The target was the chemotaxis protein CheW, from the Bacteroidota/Chlorobiota group: MEEVVKSSILMNQEGEKSEMMQLVTFELAGEIFGIDILKVQEISPMTKITRVPNAPHYVEGVINLRGKVIPVVDLRKILNLDLKGYDANTRIIVLHIEGKVIGILVDKMSEVIWVNKNSIETNPTQTDSKVSEGYIVGVVNLEDRLVILLDLYKVFNIQAEQKN

The starting binder was a nanobody: QVQLQESGGGLVQAGGSLRLSCAASGYTDGILGMGWYRQAPGKEREFVAAISSRGTTEYADSVKGRFTISRDNAKNTVYLQMNSLKPEDTAVYYCAALDDLNLLEYYWGQGTQVTVSS

In silico complex, binder last:
């Protein structure tokens, strides 16, 4: 019942024919990134992260979110961006993708925006090819800023169906 | 629970103007974005306009240049100024809002009728 209502709202009434999508946008290393709202559960303020021994270097640890243990990763490390300490603006975006719940650390939340899918530039000619193409769906050019749309499946090496 | 109250609908002649309002209440944190959808008889509900918490706007192609969305963050209220109205704009207009604690679900208003006579 509740999931049916969510599906109708997020997909637009025509399903895949909708030309609109929504992006959760955030700052990371001076750039604005966006992710599909359909992959975002909620946004949490910074909380204590418990380190996990022998985790990959980009895993900061885990947090307790209302009794649920959630892994938290540092996107700066995954995307090979300059590192930065946490501050009062730091947020954890809690993702829900393919049955997995993962938190990502971001420097600052920006906004949730509606974009026309046709406005997404999928072959930007001026990006760094090695990092940009591997993790990027495309770019949205707002009047005063550029939003880099991340491919979360590539970022987390998650298959659209259980394969690996 | 978030509640949305629309107002400003009515009957207007083609070429005329209306201003819709939507006030949000019953939320515990903030509203990240608000927008307008419409549904004409026998059609699916379609996107009209939206505005983010920071003022970023987007419009459906059918209303660009004629409609303007704006917001009053202090009141968590959005406005839809509809100019140069056409009979094709006749629909029930619904307000929608996103709350920061649940990004998977929109809250909807009851809708307000806009009728544009030729």

Residues are numbered sequentially along each chain, without an antibody numbering scheme. The site centred on the target strand carrying E111, V112, I113 and W114, which the binder met with its three CDR loops and framework residue F47. CDR3 also reached the target's I37, its Q41 to I43 strand and its N-terminal stretch. Every structure and binding effect here came from a prediction model, so each is presumably a reasonable guess, and none was measured.

## Mutant 1: G33T + I51Y + L104F

The binder's G33 and I51 only grazed target W114, while its L104 rested on target Q41. The variant gave a large loss of predicted affinity, with no reliable pose. All three edits added bulk, but their separate effects could not be read here.

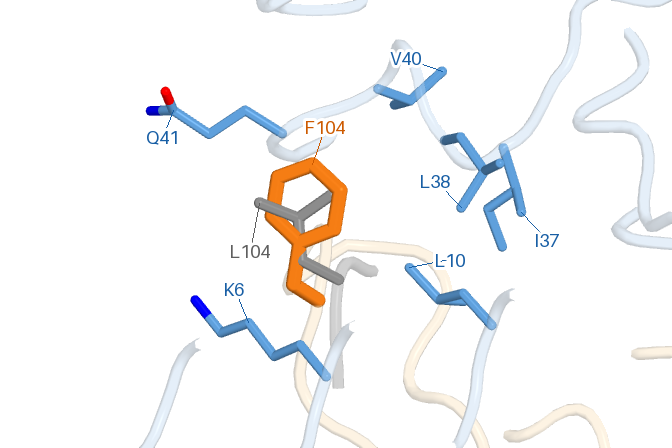
L104F on the earlier pose near target I37, V40 and Q41, with the old side chain gray, the new one orange and target residues blue. Throughout, dashed lines are the polar contacts of just the one model drawn; some don't hold up in repeat predictions, and the text doesn't count them.

## Mutant 2: L101T

In CDR3, L101 lightly brushed target Q41 and E42. Once L101T was made, the predicted interaction was severely undermined. The model could no longer place the binder with confidence, a result that such faint contacts did not explain.

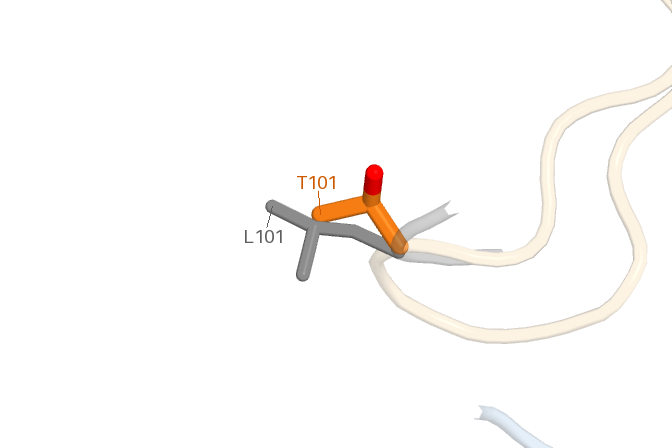
L101T on the earlier pose, with no target residue near enough to draw.

## Mutant 3: E58I

E58, in CDR2, lay against target M20 and W114. Taken on its own, E58I appeared to disfavor predicted binding strongly. No dependable pose emerged. Although both partners were hydrophobic, glutamate's flexible, unbranched stem may have fitted against them better than a branched side chain.

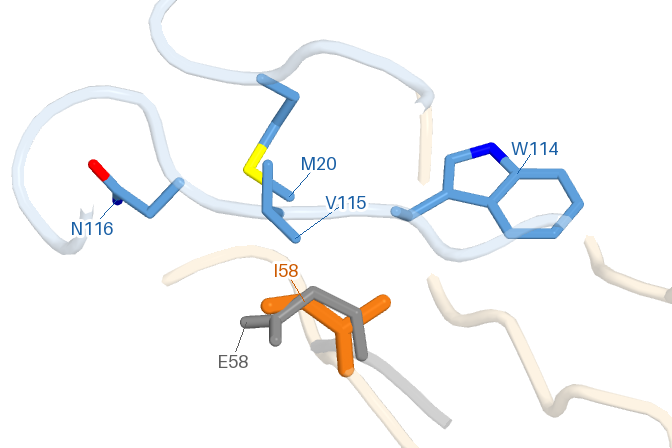
E58I with target M20, W114, V115 and N116.

## Mutant 4: L104F

This edit to the CDR3 leucine resting on target Q41 now came alone. With L104F present, the binder's hold was predicted to loosen greatly. The pose was again uncertain, perhaps because a rigid ring fitted poorly there. This edit could have sufficed to sink mutant 1, leaving G33T and I51Y unjudged.

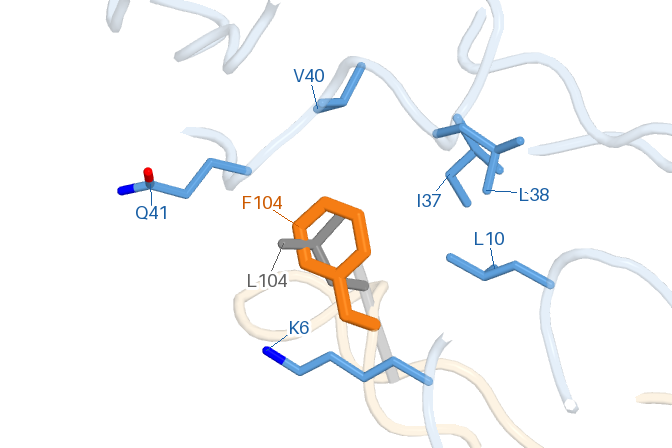
L104F on the earlier pose near target I37, L38, V40 and Q41.

## Mutant 5: S52N + L98H

The binder's S52 hydrogen-bonded to target E111, and its L98 leaned on target W114. The pair was evaluated for its predicted effect on binding, and the call was strongly unfavorable. No trustworthy pose remained. Asparagine might have been too long for serine's bond, or histidine too polar for leucine's place.

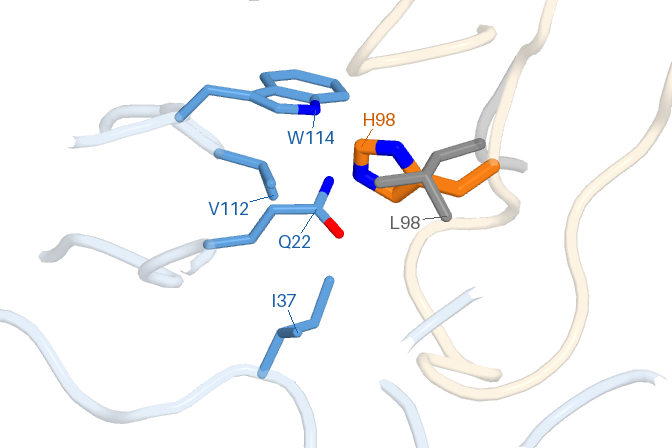
L98H on the earlier pose near target Q22, I37, V112 and W114.

## Mutant 6: R54T

R54, in CDR2, lay along target E111. Bearing R54T, the binder was predicted to bind much less strongly. It had no convincing pose. Threonine, short and uncharged, probably could not cover the glutamate as arginine had.

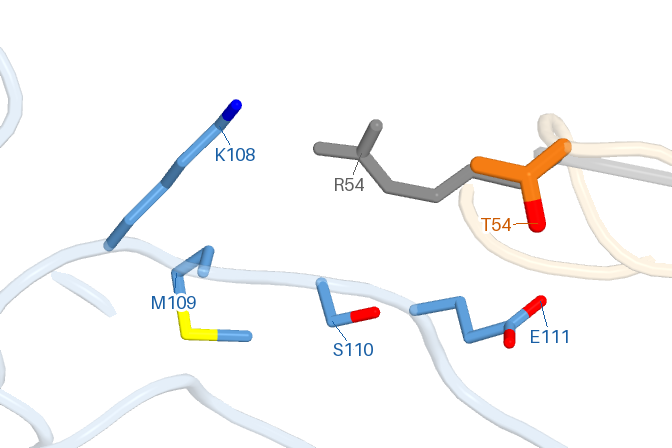
R54T on the earlier pose near target S110 and E111.

## Mutant 7: R54H + D100H

Here the arginine on target E111 changed together with D100, a CDR3 residue that skimmed target E42 and I43. The variant came out at about parity in predicted affinity, so the starting design remained the best design so far.

In a shifted pose, H54 contacted target S110 and E111, and H100 made a backbone-to-backbone hydrogen bond with target I43. Histidine may have supplied the reach that threonine lacked at 54, or the new bond may have offset a loss.

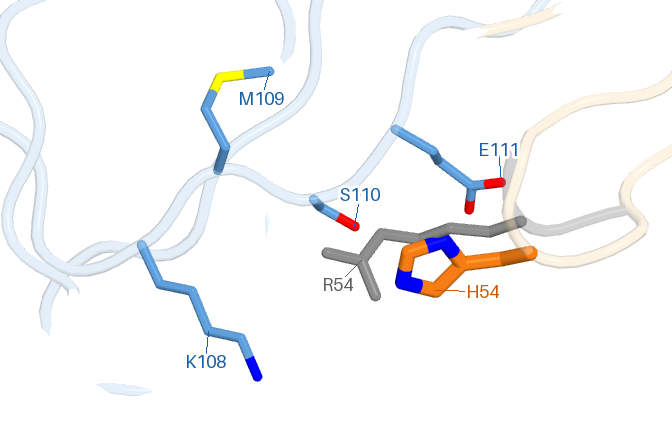
R54H with target K108, M109, S110 and E111.

## Mutant 8: G33F + D100Y + N102T

All three binder residues sat at the margins of contact: G33 by target W114, D100 by E42 and I43, and N102 by K6 and Q41. Once the edits were made, the modelled interaction was badly weakened. No firm pose was found. A ring replacing glycine could have crowded W114, but no edit was isolated.

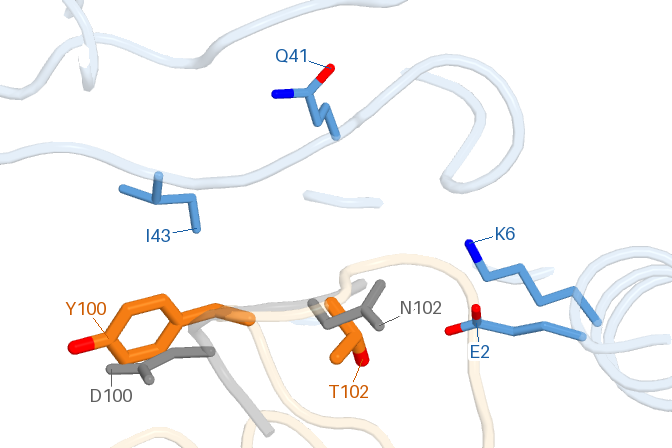
D100Y + N102T on the earlier pose near target E2, K6, Q41 and I43.

## Mutant 9: D100W + L104T + E105D

Within CDR3, D100 grazed target E42 and I43, L104 met Q41, and E105 met K6. Taken together, the edits appeared to disfavor predicted binding. The model settled on no reliable pose. The shorter residues at 104 and 105 may have given up contacts, but the blame could not be divided.

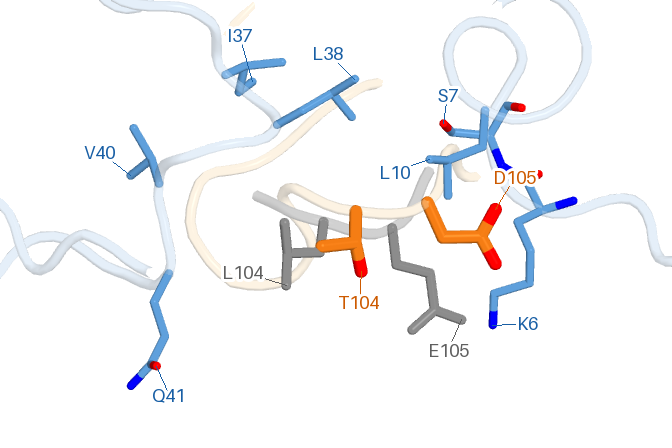
L104T + E105D with target K6, L10, I37 and Q41.

## Mutant 10: T56Y + L104R + E105D

T56, in CDR2, hydrogen-bonded to target E111 and R145 and touched I113, while L104 and E105 met target Q41 and K6. With these edits present, the binder's hold was predicted to tighten. This became the best design so far, and all three were carried forward.

The pose moved, and Y56 lay on target I113 and L142, trading hydrogen bonds for hydrophobic contact. R104 and D105 had no lasting target contact, and binder L103 lost its backbone bond to Q41. Elsewhere, the backbone of binder R54 bonded to E111, and binder L98 reached V112. A ring covering two aliphatic side chains was a plausible source of the gain, though T56Y was never tested alone.

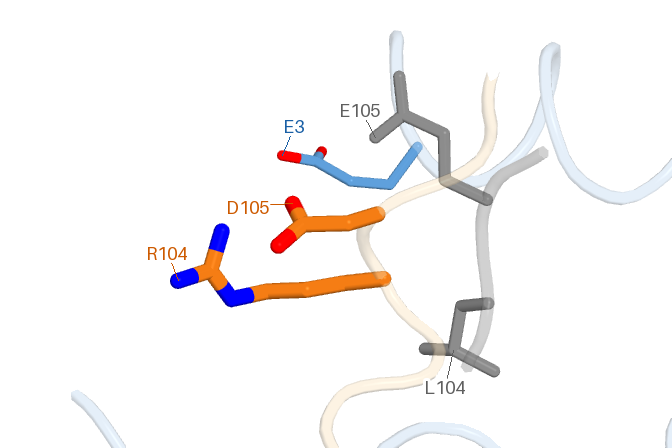
L104R + E105D near target E3, with the old binder laid onto the new pose.

## Mutant 11: A50V + D100E

The binder's A50 sat against target W114, and its D100 now brushed only I43. On evaluation, the predicted effect on binding was strongly unfavorable. The binder could not be placed reliably. Valine's extra methyl groups may have collided with the tryptophan, although this pair alone could not establish that.

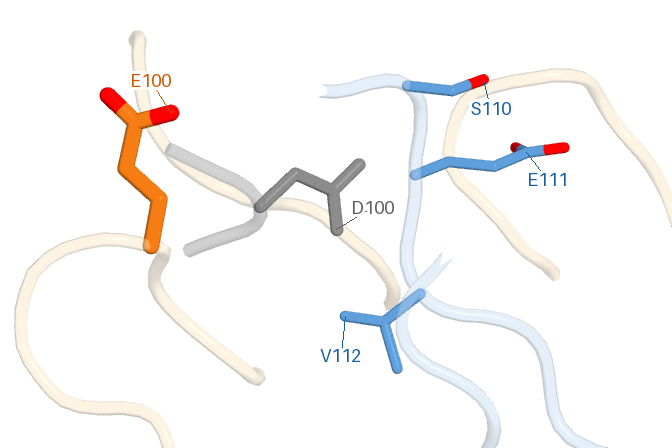
D100E on the earlier pose near target S110, E111 and V112.

## Mutant 12: S52L + Y59R

The binder's S52 bonded to target E111 and touched I113, whereas Y59 had no persistent target contact. Bearing both substitutions, the binder was expected to bind far more weakly. No credible pose resulted. Leucine could not make serine's side-chain hydrogen bond, a likely cost, but Y59R may also have contributed.

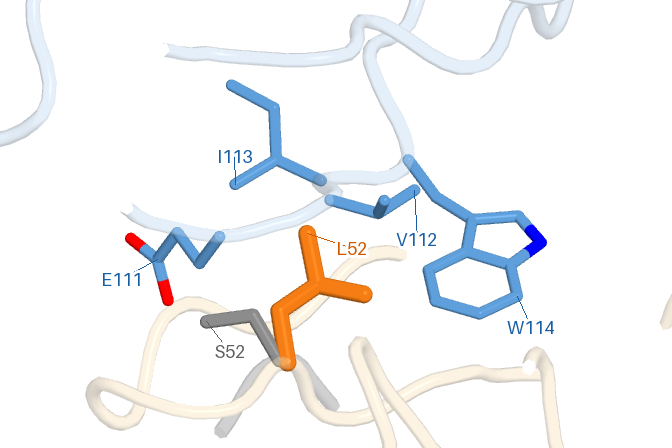
S52L on the earlier pose near target E111, V112, I113 and W114.

## Mutant 13: D100E

The CDR3 aspartate that brushed target I43 was now lengthened with no other edit. The variant gave a gain in predicted affinity and became the best design so far.

As the pose adjusted, E100 settled against I43 and formed a backbone-to-backbone hydrogen bond with it. Binder L32 gained a similar bond with target V112, and binder R54 touched and bonded to S110. With charge unchanged, the extra methylene probably helped through reach. The result also pointed to A50V as the harmful edit in mutant 11.

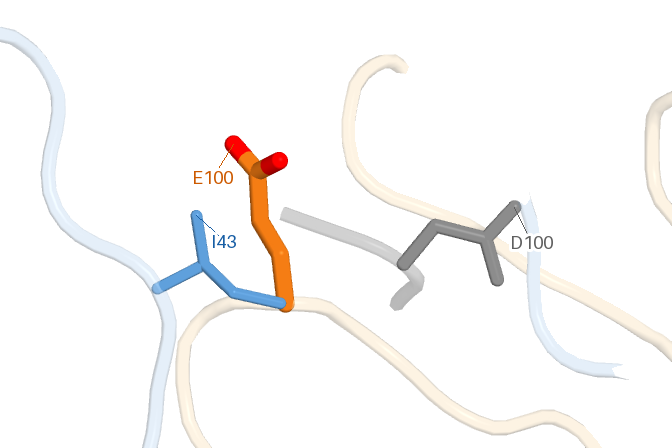
D100E beside target I43, with the old binder laid onto the new pose.

## Mutant 14: L98Q

By now the binder's L98 nestled among target I37, V112 and W114. Once L98Q was made, the predicted interaction was greatly undermined.

Q98 kept only V112, and the pose shifted. Binder L32 lost its backbone bond to V112, binder Y37 lost a hydrogen bond to W114, and binder R54 came near the like-charged target R145. New contacts with target V24 and L38 did not compensate. A polar amide probably suited this oily patch poorly, as histidine may have in mutant 5.

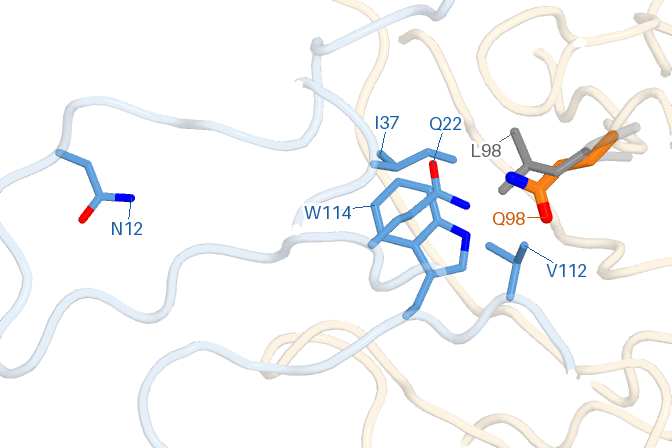
L98Q with target Q22, I37, V112 and W114.

## Mutant 15: E100W + Y106G

E100 held target I43 through side chain and backbone, while Y106, also in CDR3, bonded to target Q22 and touched W114. Taken together, the edits appeared to favor predicted binding. Both were carried into the new best design so far.

In the altered pose, W100 spread across target I43, S44, P45 and R91, without the backbone bond. G106 only grazed target I9, but framework Y37 now touched I9 and bonded to its backbone. Binder R54 and L98 each gave up some contact. The broad indole may have covered more surface while glycine made room for the target's N-terminal stretch. Tryptophan at 100 had also appeared in mutant 9, so its value probably depended on the accompanying residues.

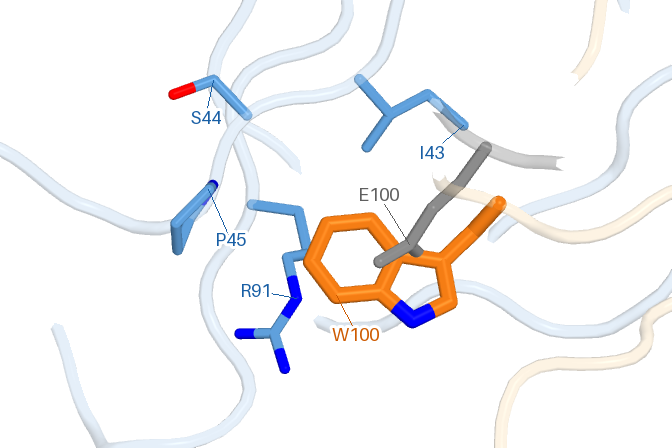
E100W with target I43, S44, P45 and R91.

## Mutant 16: G33S + E58Q + G106Y

The binder's G33 skimmed target V112 and W114, E58 lay on M20 and W114, and G106 grazed I9. With these edits present, the modelled hold loosened sharply.

Locally, little looked amiss: S33 bonded to the V112 backbone and touched W114, Q58 kept glutamate's partners, and Y106 met target K6 and L10. But the pose moved, and although CDR2 gained bonds to E111, binder L32 lost its contacts with E111 and V112, including the backbone bond. Added bulk at 33 may have displaced its neighbour, though the edits were not separated.

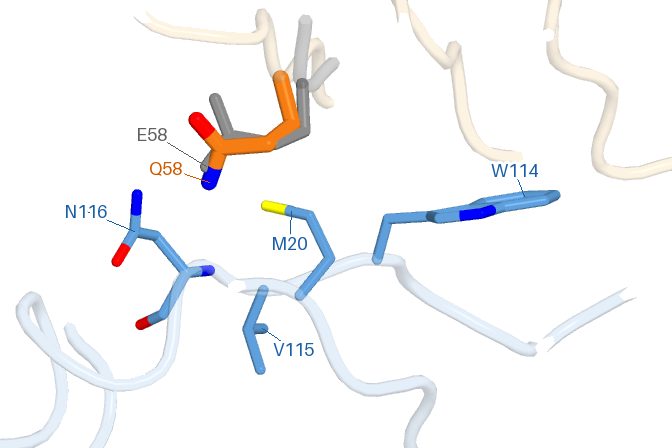
E58Q with target M20, W114, V115 and N116.

## Mutant 17: L32K

L32, in CDR1, lay against target E111 and V112 and shared a backbone hydrogen bond with V112. When L32K was evaluated, the predicted effect on binding was unfavorable.

K32 kept that bond and the E111 contact but no longer packed against V112. Binder S53 and R54 gained bonds to E111, while S53 lost one to S110 and W100 slipped off target S44 and P45. Leucine's hydrophobic fit seemed worth more than a positive charge beside the glutamate.

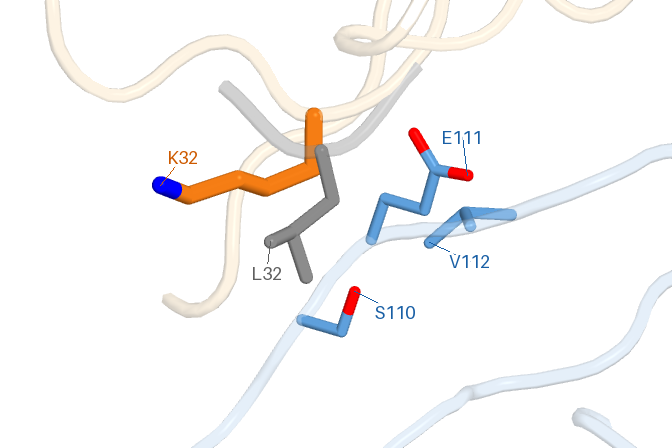
L32K with target S110, E111 and V112.

## Mutant 18: M34I + E58Y + L103A

The binder's M34 just reached target W114, E58 rested on M20 and W114, and L103 on I43. Bearing these substitutions, the binder was predicted to bind far less strongly. No secure pose remained. Tyrosine could have crowded W114, or alanine could have left I43 uncovered.

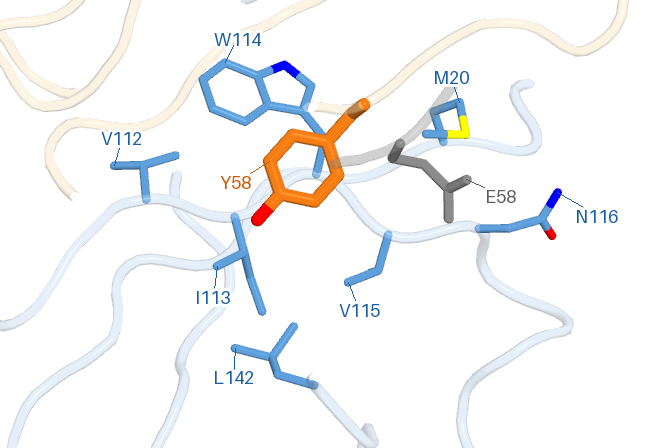
E58Y with target M20, I113, W114 and L142.

## What the target wanted

The best design overall was mutant 15, carrying T56Y + D100W + L104R + E105D + Y106G relative to the start. Its predicted binding was far better, and its modelled interface was confident.

Its sequence was: QVQLQESGGGLVQAGGSLRLSCAASGYTDGILGMGWYRQAPGKEREFVAAISSRGYTEYADSVKGRFTISRDNAKNTVYLQMNSLKPEDTAVYYCAALDWLNLRDGYWGQGTQVTVSS

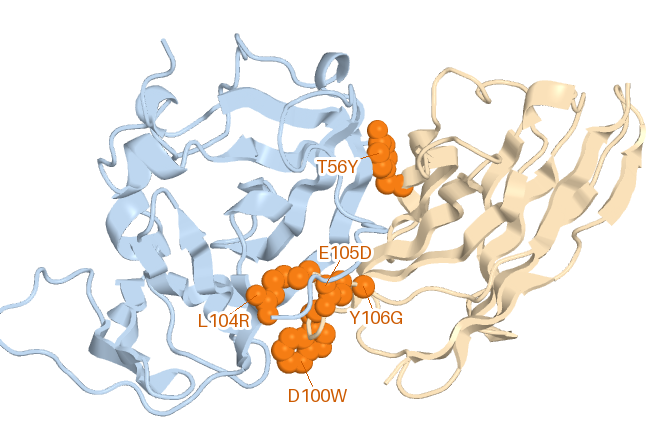
The final complex, with the target pale blue, the binder pale orange and side chains that differ from the start as orange spheres.

The predictions favored a close, largely hydrophobic fit around target W114, supplied by binder F47, a small A50, the stem of E58 and a nonpolar L98. Along the same strand they favored leucine at 32 against V112, serine at 52 bonding to E111, and a residue with reach at 54.

On the flanks, the preferred design placed aromatic Y56 over target I113 and L142, and broad W100 over I43 to P45 and R91, with L103 also on I43. Binder Y37, L98 and W108 gathered around target I9, with only glycine at 106. Both aromatic additions arrived with other edits, so their individual credit remained an inference.

The predictions argued against a polar residue at 98, lysine at 32, valine at 50, threonine at 54 or 101, isoleucine at 58 and phenylalanine at 104. Every mutant that enlarged G33 or S52 also fared poorly, though always with other edits present. Above all, the models favored extending contact on the flanks while preserving the fit along target E111 to W114.